The target is an archaeal VapC ribonuclease. Its binding site combines a leucine-rich helical surface with neighbouring loops, one of them highly charged.

Target sequence: MLIETDVLVAHLKDKDWLKNVADRLLLRVANGDFGEVLVSREVIHEIYYVLSRAGLSKREILNRVGALTQIPNLKWIPTTVDIDLLALALMDQYGLTSIFDAYNAATCLLYDRDRKIISTDSVYDRVVGLARIDPRSLV

Starting antibody Fv: VH: QVQLQESGAGLVKPSETLSLTCGVAGGIRLADELSWIRQPPGKGLEWIGEIFFQVIRHYNPSLKSRVTISVDTSKSQFSLKLSSVTAADTAVYYCARADVEKKRGLQFDYWGQGTLVTVSS VL: DIQMTQSPSILSASVGDRVTITCRASQSIKKYLAWYQQKPGKAPTLVIYDASKLQSGVPSRFSGTESGTEFTLTISSLQPDDFATYYCQQYSSRTPTFGQGTKLEIK

Predicted structure:
């Protein structure tokens, strides 16, 4: 399974409607309940902007992202040209307007053999081949 | 139902390029994973490579330097070129599809009938 | 590359027999294994995917199981149409590999 940005942001913010679910889900990930769980490396770009807009300093953003990277059983997938090309194709074919959504979808399609994406965002339902899993069902 | 059919020259000279085309009846969808697979006479199956989401190409590492796979969606066709062939490349060549929509890629639910390519001087 | 080793290479059996074909992976492939049937002069056909799921249109006498890196195709009551060569194939990696095949022939 791949965790997309909204779940990670909910964990990293001080307040979020999804925070309790995100916190509990990441504890289960750390405990190994799901084995290896993927994250697109591109999510760090979106995390930076969200936390910056919430008023966090560059140092505090670094500290929170650093802590996120230490969670056991998270596998961070580097961006390749194949991911770039697939993300662009998904935006064109399925009308995705967010490049971050496209990178999450592309990374999941290429690297997660079950092609399951953990998100509350129904935009991923547009992408043929992806199965969206609500994070609330995993806690 | 998707039907696949291989076409191309059945005889190729050593050191030349093997060139095959697969017609995909019903058209090529973005979600199709399209592969070439070969079988030497009386032997097992070997995956050659794929084109995935019309843009991503993965090749068997043992063949990678000699393989090119391409797609032409306007003709509903995808093709194989295998350069610098030898007698070891004599095989039945299949095109195959895995439907990403229903299954998790690279399990081939649709196969062409196969075409024998003989490499002979 | 992930190596797939099938056993036996040749299996002789009679109509009505229960037959078992085994495939071993050189490393963990989880459930990402398919079984194919191939008759002489024909393309392979998918029988089982995800180790145990039956392909549409395949008779229920076919079944698949997994235990660690060992995978088994079972035909519970062999029919004349089932005499063929069977291949396992892993798709855990983006470089799929096939077993060498098992020829199931009439005794």
């Amino acid at each position: 399974m791949l965790i997309e940005t909204d779940v990670l942001v909910a964990h990293l913010k001080d307040k979020d409607w999804l925070k309790n679910v995100a916190d509990r889900l990441l504890l289960r990930v750390a405990n190994g309940d799901f084995g290896e769980v993927l994250v697109s490396r591109e999510v760090i770009h979106e995390i930076y902007y969200v936390l910056s807009r919430a008023g966090l300093s560059k140092r505090e953003i670094l500290n929170r992202v650093g802590a996120l990277t230490q969670i056991p059983n998270l596998k961070w997938i580097p961006t390749t040209v194949d991911i770039d090309l697939l993300a662009l194709a998904l935006m064109d074919q399925y009308g995705l307007t967010s490049i971050f959504d496209a990178y999450n979808a592309a990374t999941c399609l290429l690297y997660d053999r079950d092609r399951k994406i953990i998100s509350t965002d129904s935009v991923y339902d547009r992408v043929v081949g992806l199965a969206r899993i609500d994070p609330r069902s995993l806690v | 139902q998707v039907q696949l059919q291989e076409s191309g020259a059945g005889l190729v000279k050593p050191s030349e390029t093997l060139s095959l085309t697969c017609g995909v009846a019903g058209g090529i969808r973005l979600a199709d994973e399209l592969s070439w697979i070969r079988q030497p006479p009386g032997k097992g199956l070997e995956w050659i490579g794929e084109i995935f989401f019309q843009v991503i190409r993965h090749y068997n590492p043992s063949l990678k330097s000699r393989v090119t796979i391409s797609v032409d969606t306007s003709k509903s066709q995808f093709s194989l070129k295998l350069s610098s062939v030898t007698a070891a490349d004599t095989a039945v060549y299949y095109c195959a599809r895995a439907d990403v929509e229903k299954k998790r890629g690279l399990q081939f639910d649709y196969w062409g009938q196969g075409t024998l390519v003989t490499v002979s001087s | 590359d992930i190596q797939m080793t099938q056993s036996p290479s040749i299996l002789s059996a009679s109509v009505g027999d229960r037959v078992t074909i085994t495939c071993r992976a050189s490393q963990s492939i989880k459930k990402y294994l398919a079984w194919y049937q191939q008759k002489p002069g024909k393309a392979p056909t998918l029988v089982i995917y995800d180790a145990s799921k039956l392909q549409s249109g395949v008779p229920s006498r076919f079944s698949g199981t997994e235990s660690g890196t060992e995978f088994t195709l079972t035909i519970s009551s062999l029919q004349p149409d089932d005499f063929a060569t069977y291949y396992c194939q892993q798709y855990s990696s983006r470089t799929p590999t096939f077993g060498q095949g098992t020829k199931l022939e009439i005794k």

Binder residues are marked HC (heavy chain) or LC (light chain), and unmarked residues belong to the target. Numbering is sequential along each chain. Initially, HC loops cover Leu86, Leu90, Leu109 and Leu110, while both chains meet the charged loop of Arg113, Asp114 and Arg115.

All structures and binding effects here are computed predictions, not laboratory measurements. Each design is compared with the baseline, the best design so far.

## Design 1

Problem: Imagine the starting binder with HC p.Val55Leu and HC p.Gly105Trp. How does its affinity compare?

Solution: Predicted affinity is comparable, so the baseline stays. HC Trp105 lies against Leu110 through Arg113 and Arg115, but the backbone hydrogen bonds from HC 104 and 105 to Arg113 disappear. New contacts may simply offset lost ones. HC Leu55, like the valine, only grazes the helix.

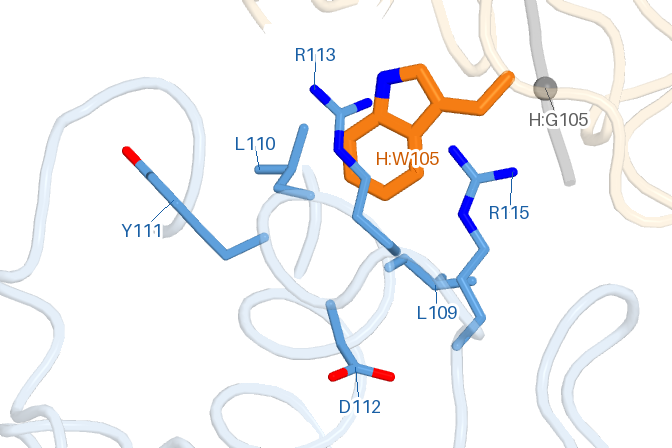
HC p.Gly105Trp near Leu110, Tyr111 and Arg113, with the old side chain gray, the new one orange and target residues blue. Each close-up shows one of several predicted models, with close polar atoms joined by dashes; the description keeps to bonds found in a majority of the models.

## Design 2

Problem: How does predicted affinity change with HC p.Leu30Phe and HC p.Arg104Lys?

Solution: It rises sharply, and both edits are kept. HC Phe30 retains leucine's contacts with Gln93 and Tyr94 and adds Ala89 and Leu90, suggesting that the ring covers this helical patch better. HC Lys104 keeps the backbone hydrogen bond to Arg113 and adds one to Arg115. Either edit could drive the gain.

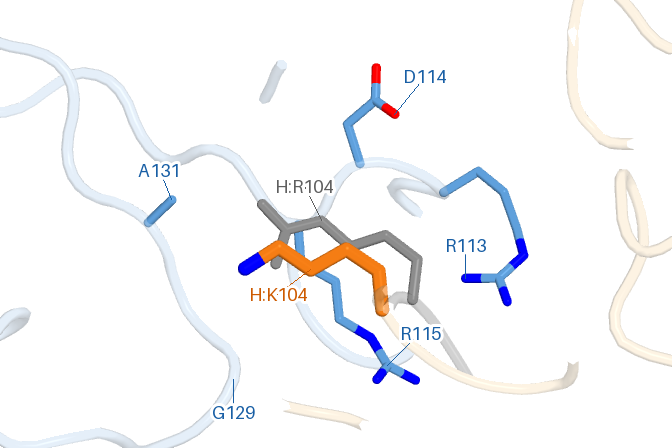
HC p.Arg104Lys beside Arg113, Asp114 and Arg115.

## Design 3

Problem: Do HC p.Val100Thr and HC p.Lys104Gln cost any binding?

Solution: Yes, predicted binding weakens, and neither is kept. HC Gln104 preserves the backbone hydrogen bonds but stops packing against Arg115, and it removes a positive charge that may suit nearby Asp114. HC 100 remains marginal to the interface.

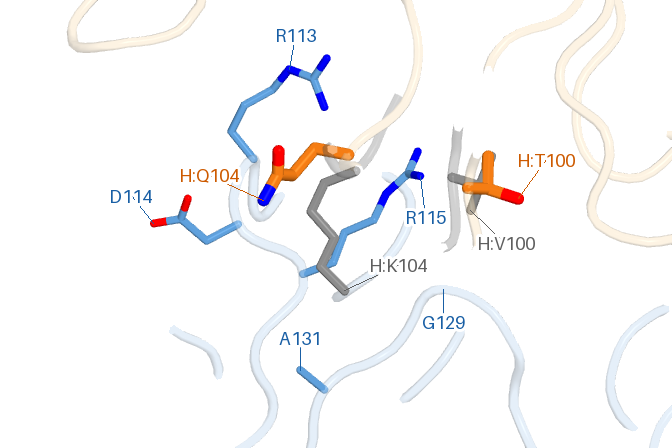
HC p.Lys104Gln and HC p.Val100Thr with Asp114, Arg115 and Gly129.

## Design 4

Problem: Suppose the baseline gains HC p.Phe53Tyr and LC p.Lys30Arg. How does affinity compare?

Solution: Predicted affinity is higher, and this becomes the baseline. HC Tyr53 keeps the ring against Leu86, Leu90 and Leu109 and adds a hydrogen bond to the Val128 backbone. LC Arg30 forms a salt bridge with Asp114, where lysine has no lasting contact. Both polar additions plausibly help.

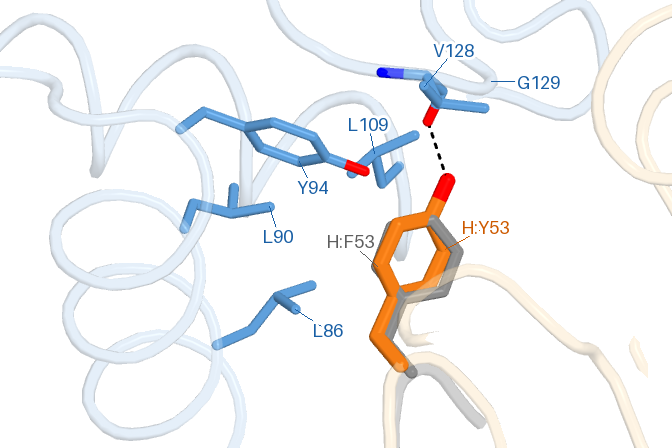
HC p.Phe53Tyr among Leu86, Leu90, Leu109 and Val128.

## Design 5

Problem: What happens to predicted affinity with HC p.Phe52Pro and LC p.Tyr91Phe?

Solution: It falls steeply, so the baseline stands. HC Pro52 gives up the contact with Leu110, and neighbouring HC Tyr53 loses Leu90 and its bond to Val128, perhaps because proline reshapes the loop. LC Phe91 also loses the backbone hydrogen bond to Arg113.

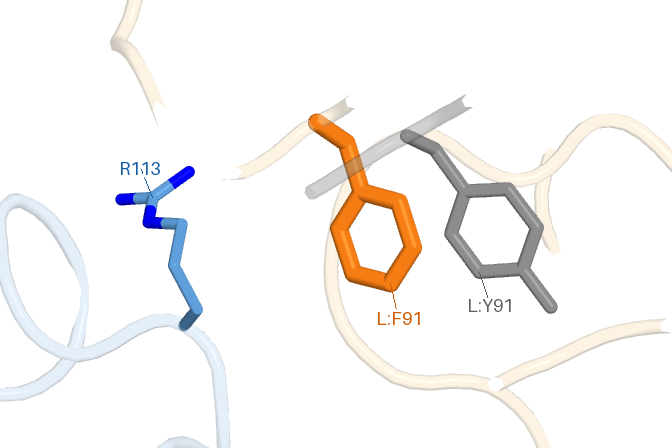
LC p.Tyr91Phe beside Arg113.

## Design 6

Problem: Is there a binding cost to HC p.Arg57Pro and HC p.Lys103Pro?

Solution: No, predicted binding holds, and the baseline is unchanged. Neither position steadily touches the target before or after, which may explain why proline is tolerated. Nearby, HC Phe52 gains packing while HC Ile56 loses Leu110.

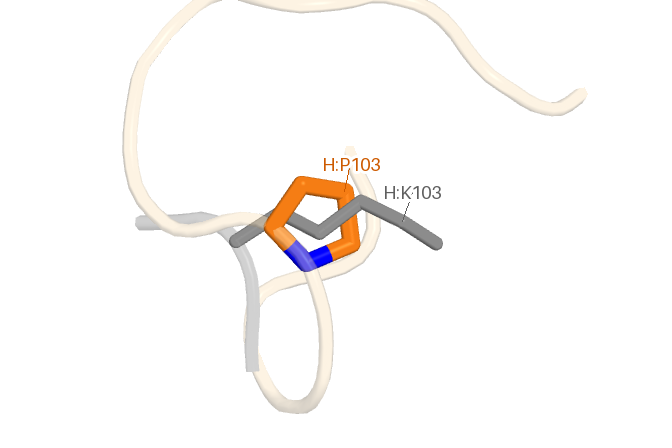
HC p.Lys103Pro, with no target residue close enough to draw.

## Design 7

Problem: Picture the baseline with HC p.Tyr53Asn and LC p.Tyr32Asp. How does its affinity compare?

Solution: Predicted affinity is far lower, and both edits are dropped. Small, polar HC Asn53 retains only Leu86. LC Asp32 forms a salt bridge with Arg113 but replaces tyrosine's hydrogen bond to Asp114 with a probably repulsive negative charge. HC 104 and 105 also lose their backbone bonds to Arg113.

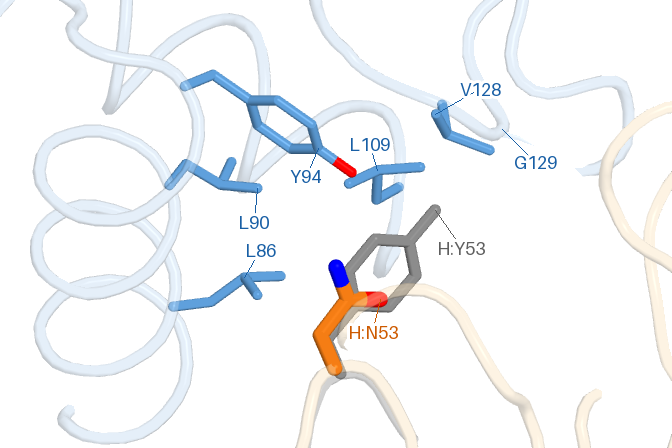
HC p.Tyr53Asn with Leu86, Leu90, Leu109 and Val128.

## Design 8

Problem: How does predicted affinity respond to HC p.Glu33Tyr and LC p.Tyr91Glu?

Solution: It falls, and the baseline stays. HC Tyr33 trades the salt bridge with Arg115 for a hydrogen bond and packing. LC Glu91 gains a salt bridge with Arg113, but the backbone bonds from LC 91 and HC Gly105 to that residue vanish. The new charge pair apparently cannot cover these losses.

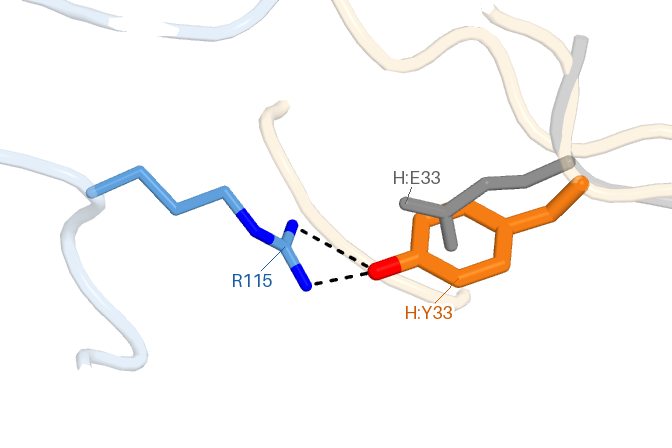
HC p.Glu33Tyr beside Arg115.

## Design 9

Problem: Do HC p.Phe30Trp and HC p.Ile56Phe cost anything in binding?

Solution: Yes, modelled binding declines, and neither carries forward. HC Trp30 loses Leu90, and HC Phe56 loses Leu86. Each larger side chain gives up a leucine contact, suggesting that shape matters more here than hydrophobic bulk.

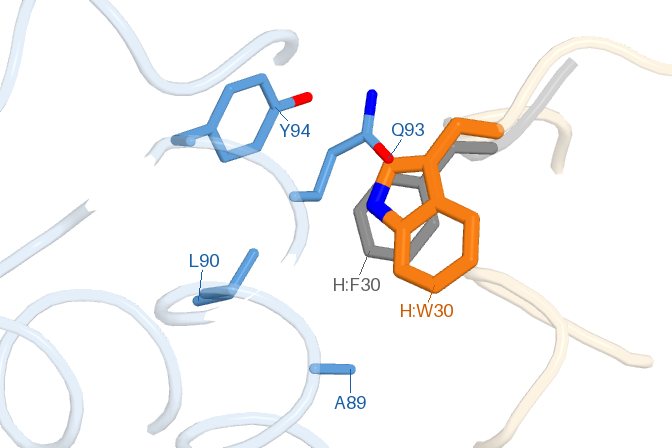
HC p.Phe30Trp with Ala89, Leu90, Gln93 and Tyr94.

## Design 10

Problem: Imagine changing only HC p.Phe30Val and HC p.Val100His. How does affinity compare?

Solution: Computed affinity is much lower, so the baseline remains. HC Val30 touches Gln93 but seems too short to reach Ala89, Leu90 and Tyr94. HC Val55 and HC Ile56 also lose packing. HC His100 only brushes the target, though its share of the loss cannot be separated.

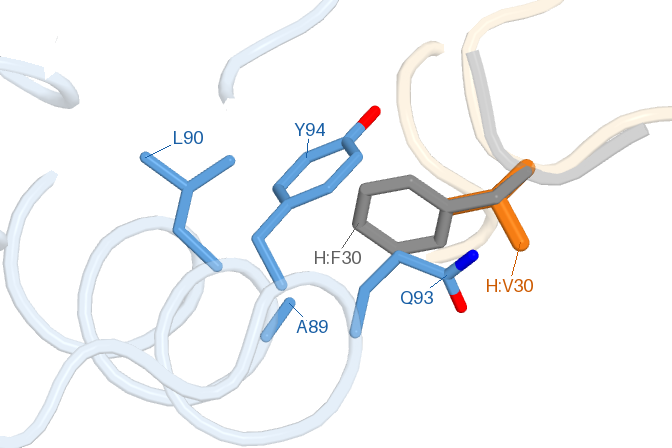
HC p.Phe30Val with Ala89, Leu90, Gln93 and Tyr94.

## Design 11

Problem: What change in predicted affinity follows HC p.Ala31Phe and HC p.Glu101Trp?

Solution: It drops, and the edits are set aside. Both positions rest against Val128 before and after, so the large rings find no new partner. Elsewhere, HC Phe52 and HC Lys104 gain contacts while HC Ile56 loses Leu110. The contacts do not clearly explain the decline.

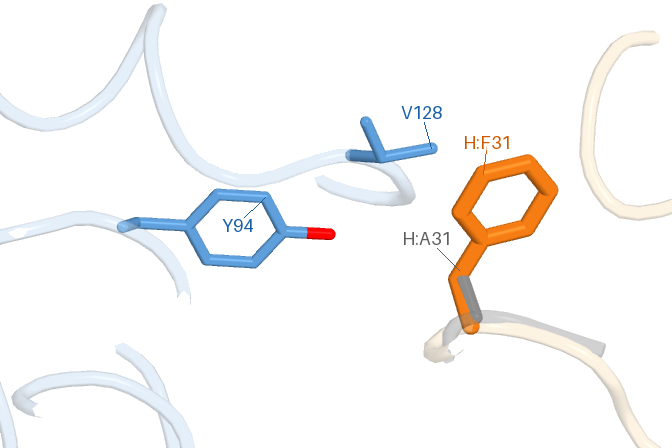
HC p.Ala31Phe near Tyr94 and Val128.

## Design 12

Problem: Does combining HC p.Phe30Leu with LC p.Tyr32Gln cost binding?

Solution: Yes, the predicted loss is large, and the baseline stands. The edits remove the HC ring that covers Ala89, Leu90, Gln93 and Tyr94, and the LC tyrosine that engages Arg113 and Asp114. This binder cannot be placed reliably on the target, so its new contacts are unknown.

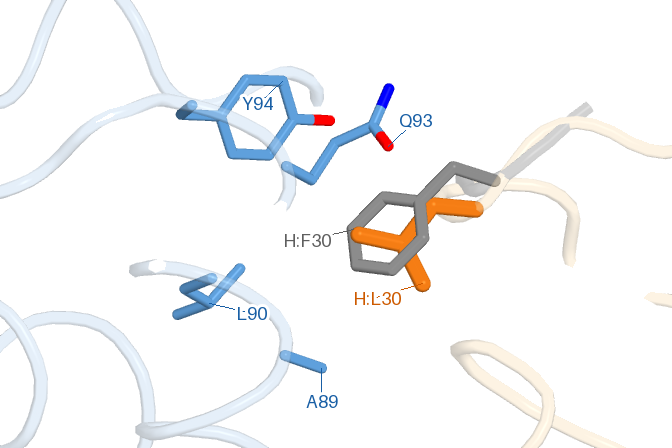
HC p.Phe30Leu with Ala89, Leu90, Gln93 and Tyr94.

## Design 13

Problem: Consider a version with HC p.Ile56Leu and LC p.Ser92Thr. How does its affinity compare?

Solution: Predicted affinity is higher, and both edits enter the baseline. HC Leu56 keeps Asp82, Leu86 and Leu110 and adds Leu85. HC His58 gains a hydrogen bond to Asp82, although HC Tyr53 loses Leu90. LC Thr92, like serine, only skims Arg113. Leucine's branching may fit the helix better, but neither edit is tested alone.

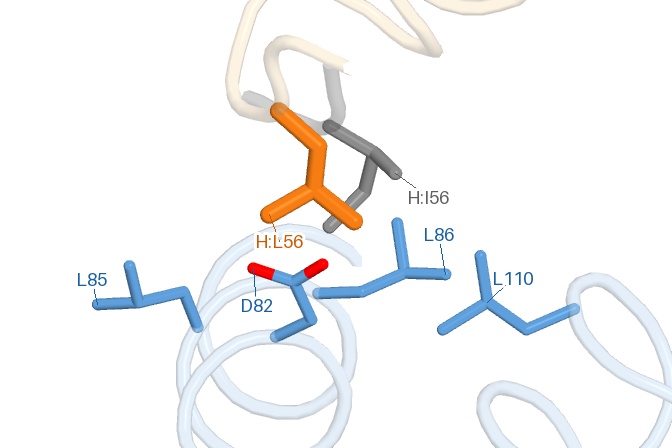
HC p.Ile56Leu among Asp82, Leu85, Leu86 and Leu110.

## Design 14

Problem: What do HC p.Tyr53Leu and LC p.Tyr91Phe do to predicted affinity?

Solution: It falls sharply, and neither is retained. HC Leu53 keeps Leu86 but loses Leu109 and the bond to Val128, so hydrophobicity alone seems insufficient. LC Phe91 loses tyrosine's packing and backbone bond with Arg113, and HC Lys104 loses its backbone bonds to the charged loop.

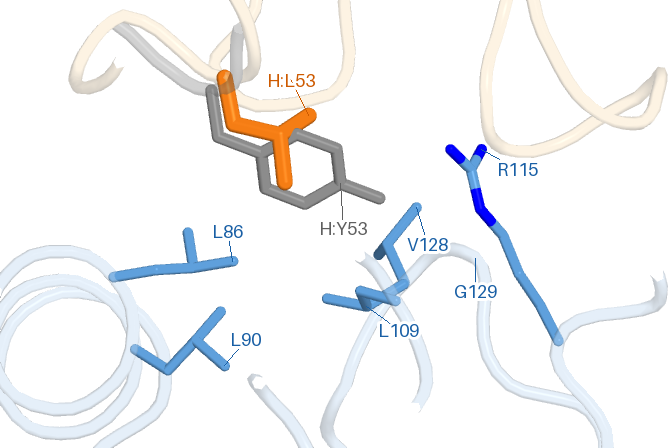
HC p.Tyr53Leu with Leu86, Leu109 and Val128.

## Design 15

Problem: Do HC p.Tyr53Lys and HC p.Glu101Lys carry a binding cost?

Solution: Yes, predicted binding is far weaker, and the baseline stays. HC Lys53 still lies against Leu86 and Leu109, but it loses the bond to Val128 and brings a probably unfavorable positive charge near Arg115. HC Lys101 loses glutamate's contact with Val128.

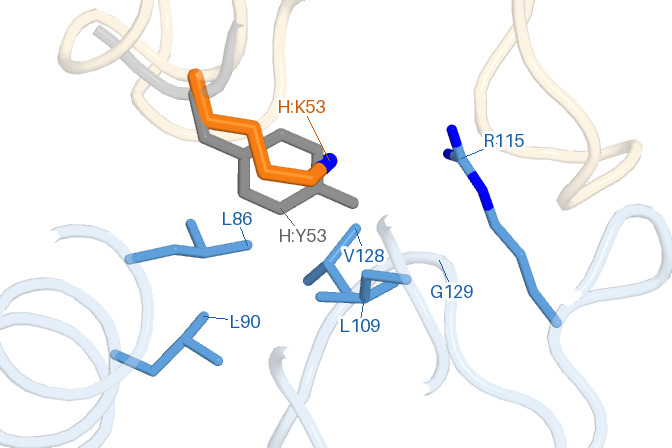
HC p.Tyr53Lys with Leu86, Leu109, Arg115 and Val128.

## What the target favors

Design 13 is the best overall, with a confidently modelled interface and predicted binding far stronger than the start. It carries HC p.Leu30Phe, p.Phe53Tyr, p.Ile56Leu and p.Arg104Lys, together with LC p.Lys30Arg and p.Ser92Thr.

Final sequence: VH: QVQLQESGAGLVKPSETLSLTCGVAGGIRFADELSWIRQPPGKGLEWIGEIFYQVLRHYNPSLKSRVTISVDTSKSQFSLKLSSVTAADTAVYYCARADVEKKKGLQFDYWGQGTLVTVSS VL: DIQMTQSPSILSASVGDRVTITCRASQSIRKYLAWYQQKPGKAPTLVIYDASKLQSGVPSRFSGTESGTEFTLTISSLQPDDFATYYCQQYTSRTPTFGQGTKLEIK

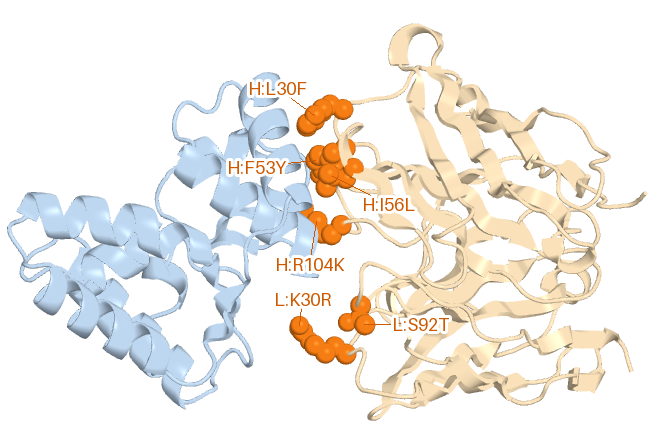
The final complex, with the target pale blue, the binder pale orange and side chains that differ from the start as orange spheres.

On the helical surface, the predictions favor closely fitted hydrophobic side chains: phenylalanine at HC 30 against Ala89, Leu90, Gln93 and Tyr94, and HC Phe52, HC Val55 and HC Leu56 around Leu86. At HC 53 they favor tyrosine, which combines packing on leucines with a hydrogen bond to the Val128 backbone.

At the charged loop, they favor HC Glu33 paired with Arg115, LC Tyr32 bonded to Asp114, and backbone hydrogen bonds to Arg113 from HC Lys104, HC Gly105 and LC Tyr91. The LC Arg30 salt bridge is less certain, since it is absent from the final interface.

Because the edits come in pairs, these preferences are inferences. The predictions argue against shrinking or enlarging HC Phe30, removing the rings at HC 52 and 53, replacing the tyrosines at LC 32 and 91, adding bulk around Val128, and introducing like charges beside Asp114 or Arg115.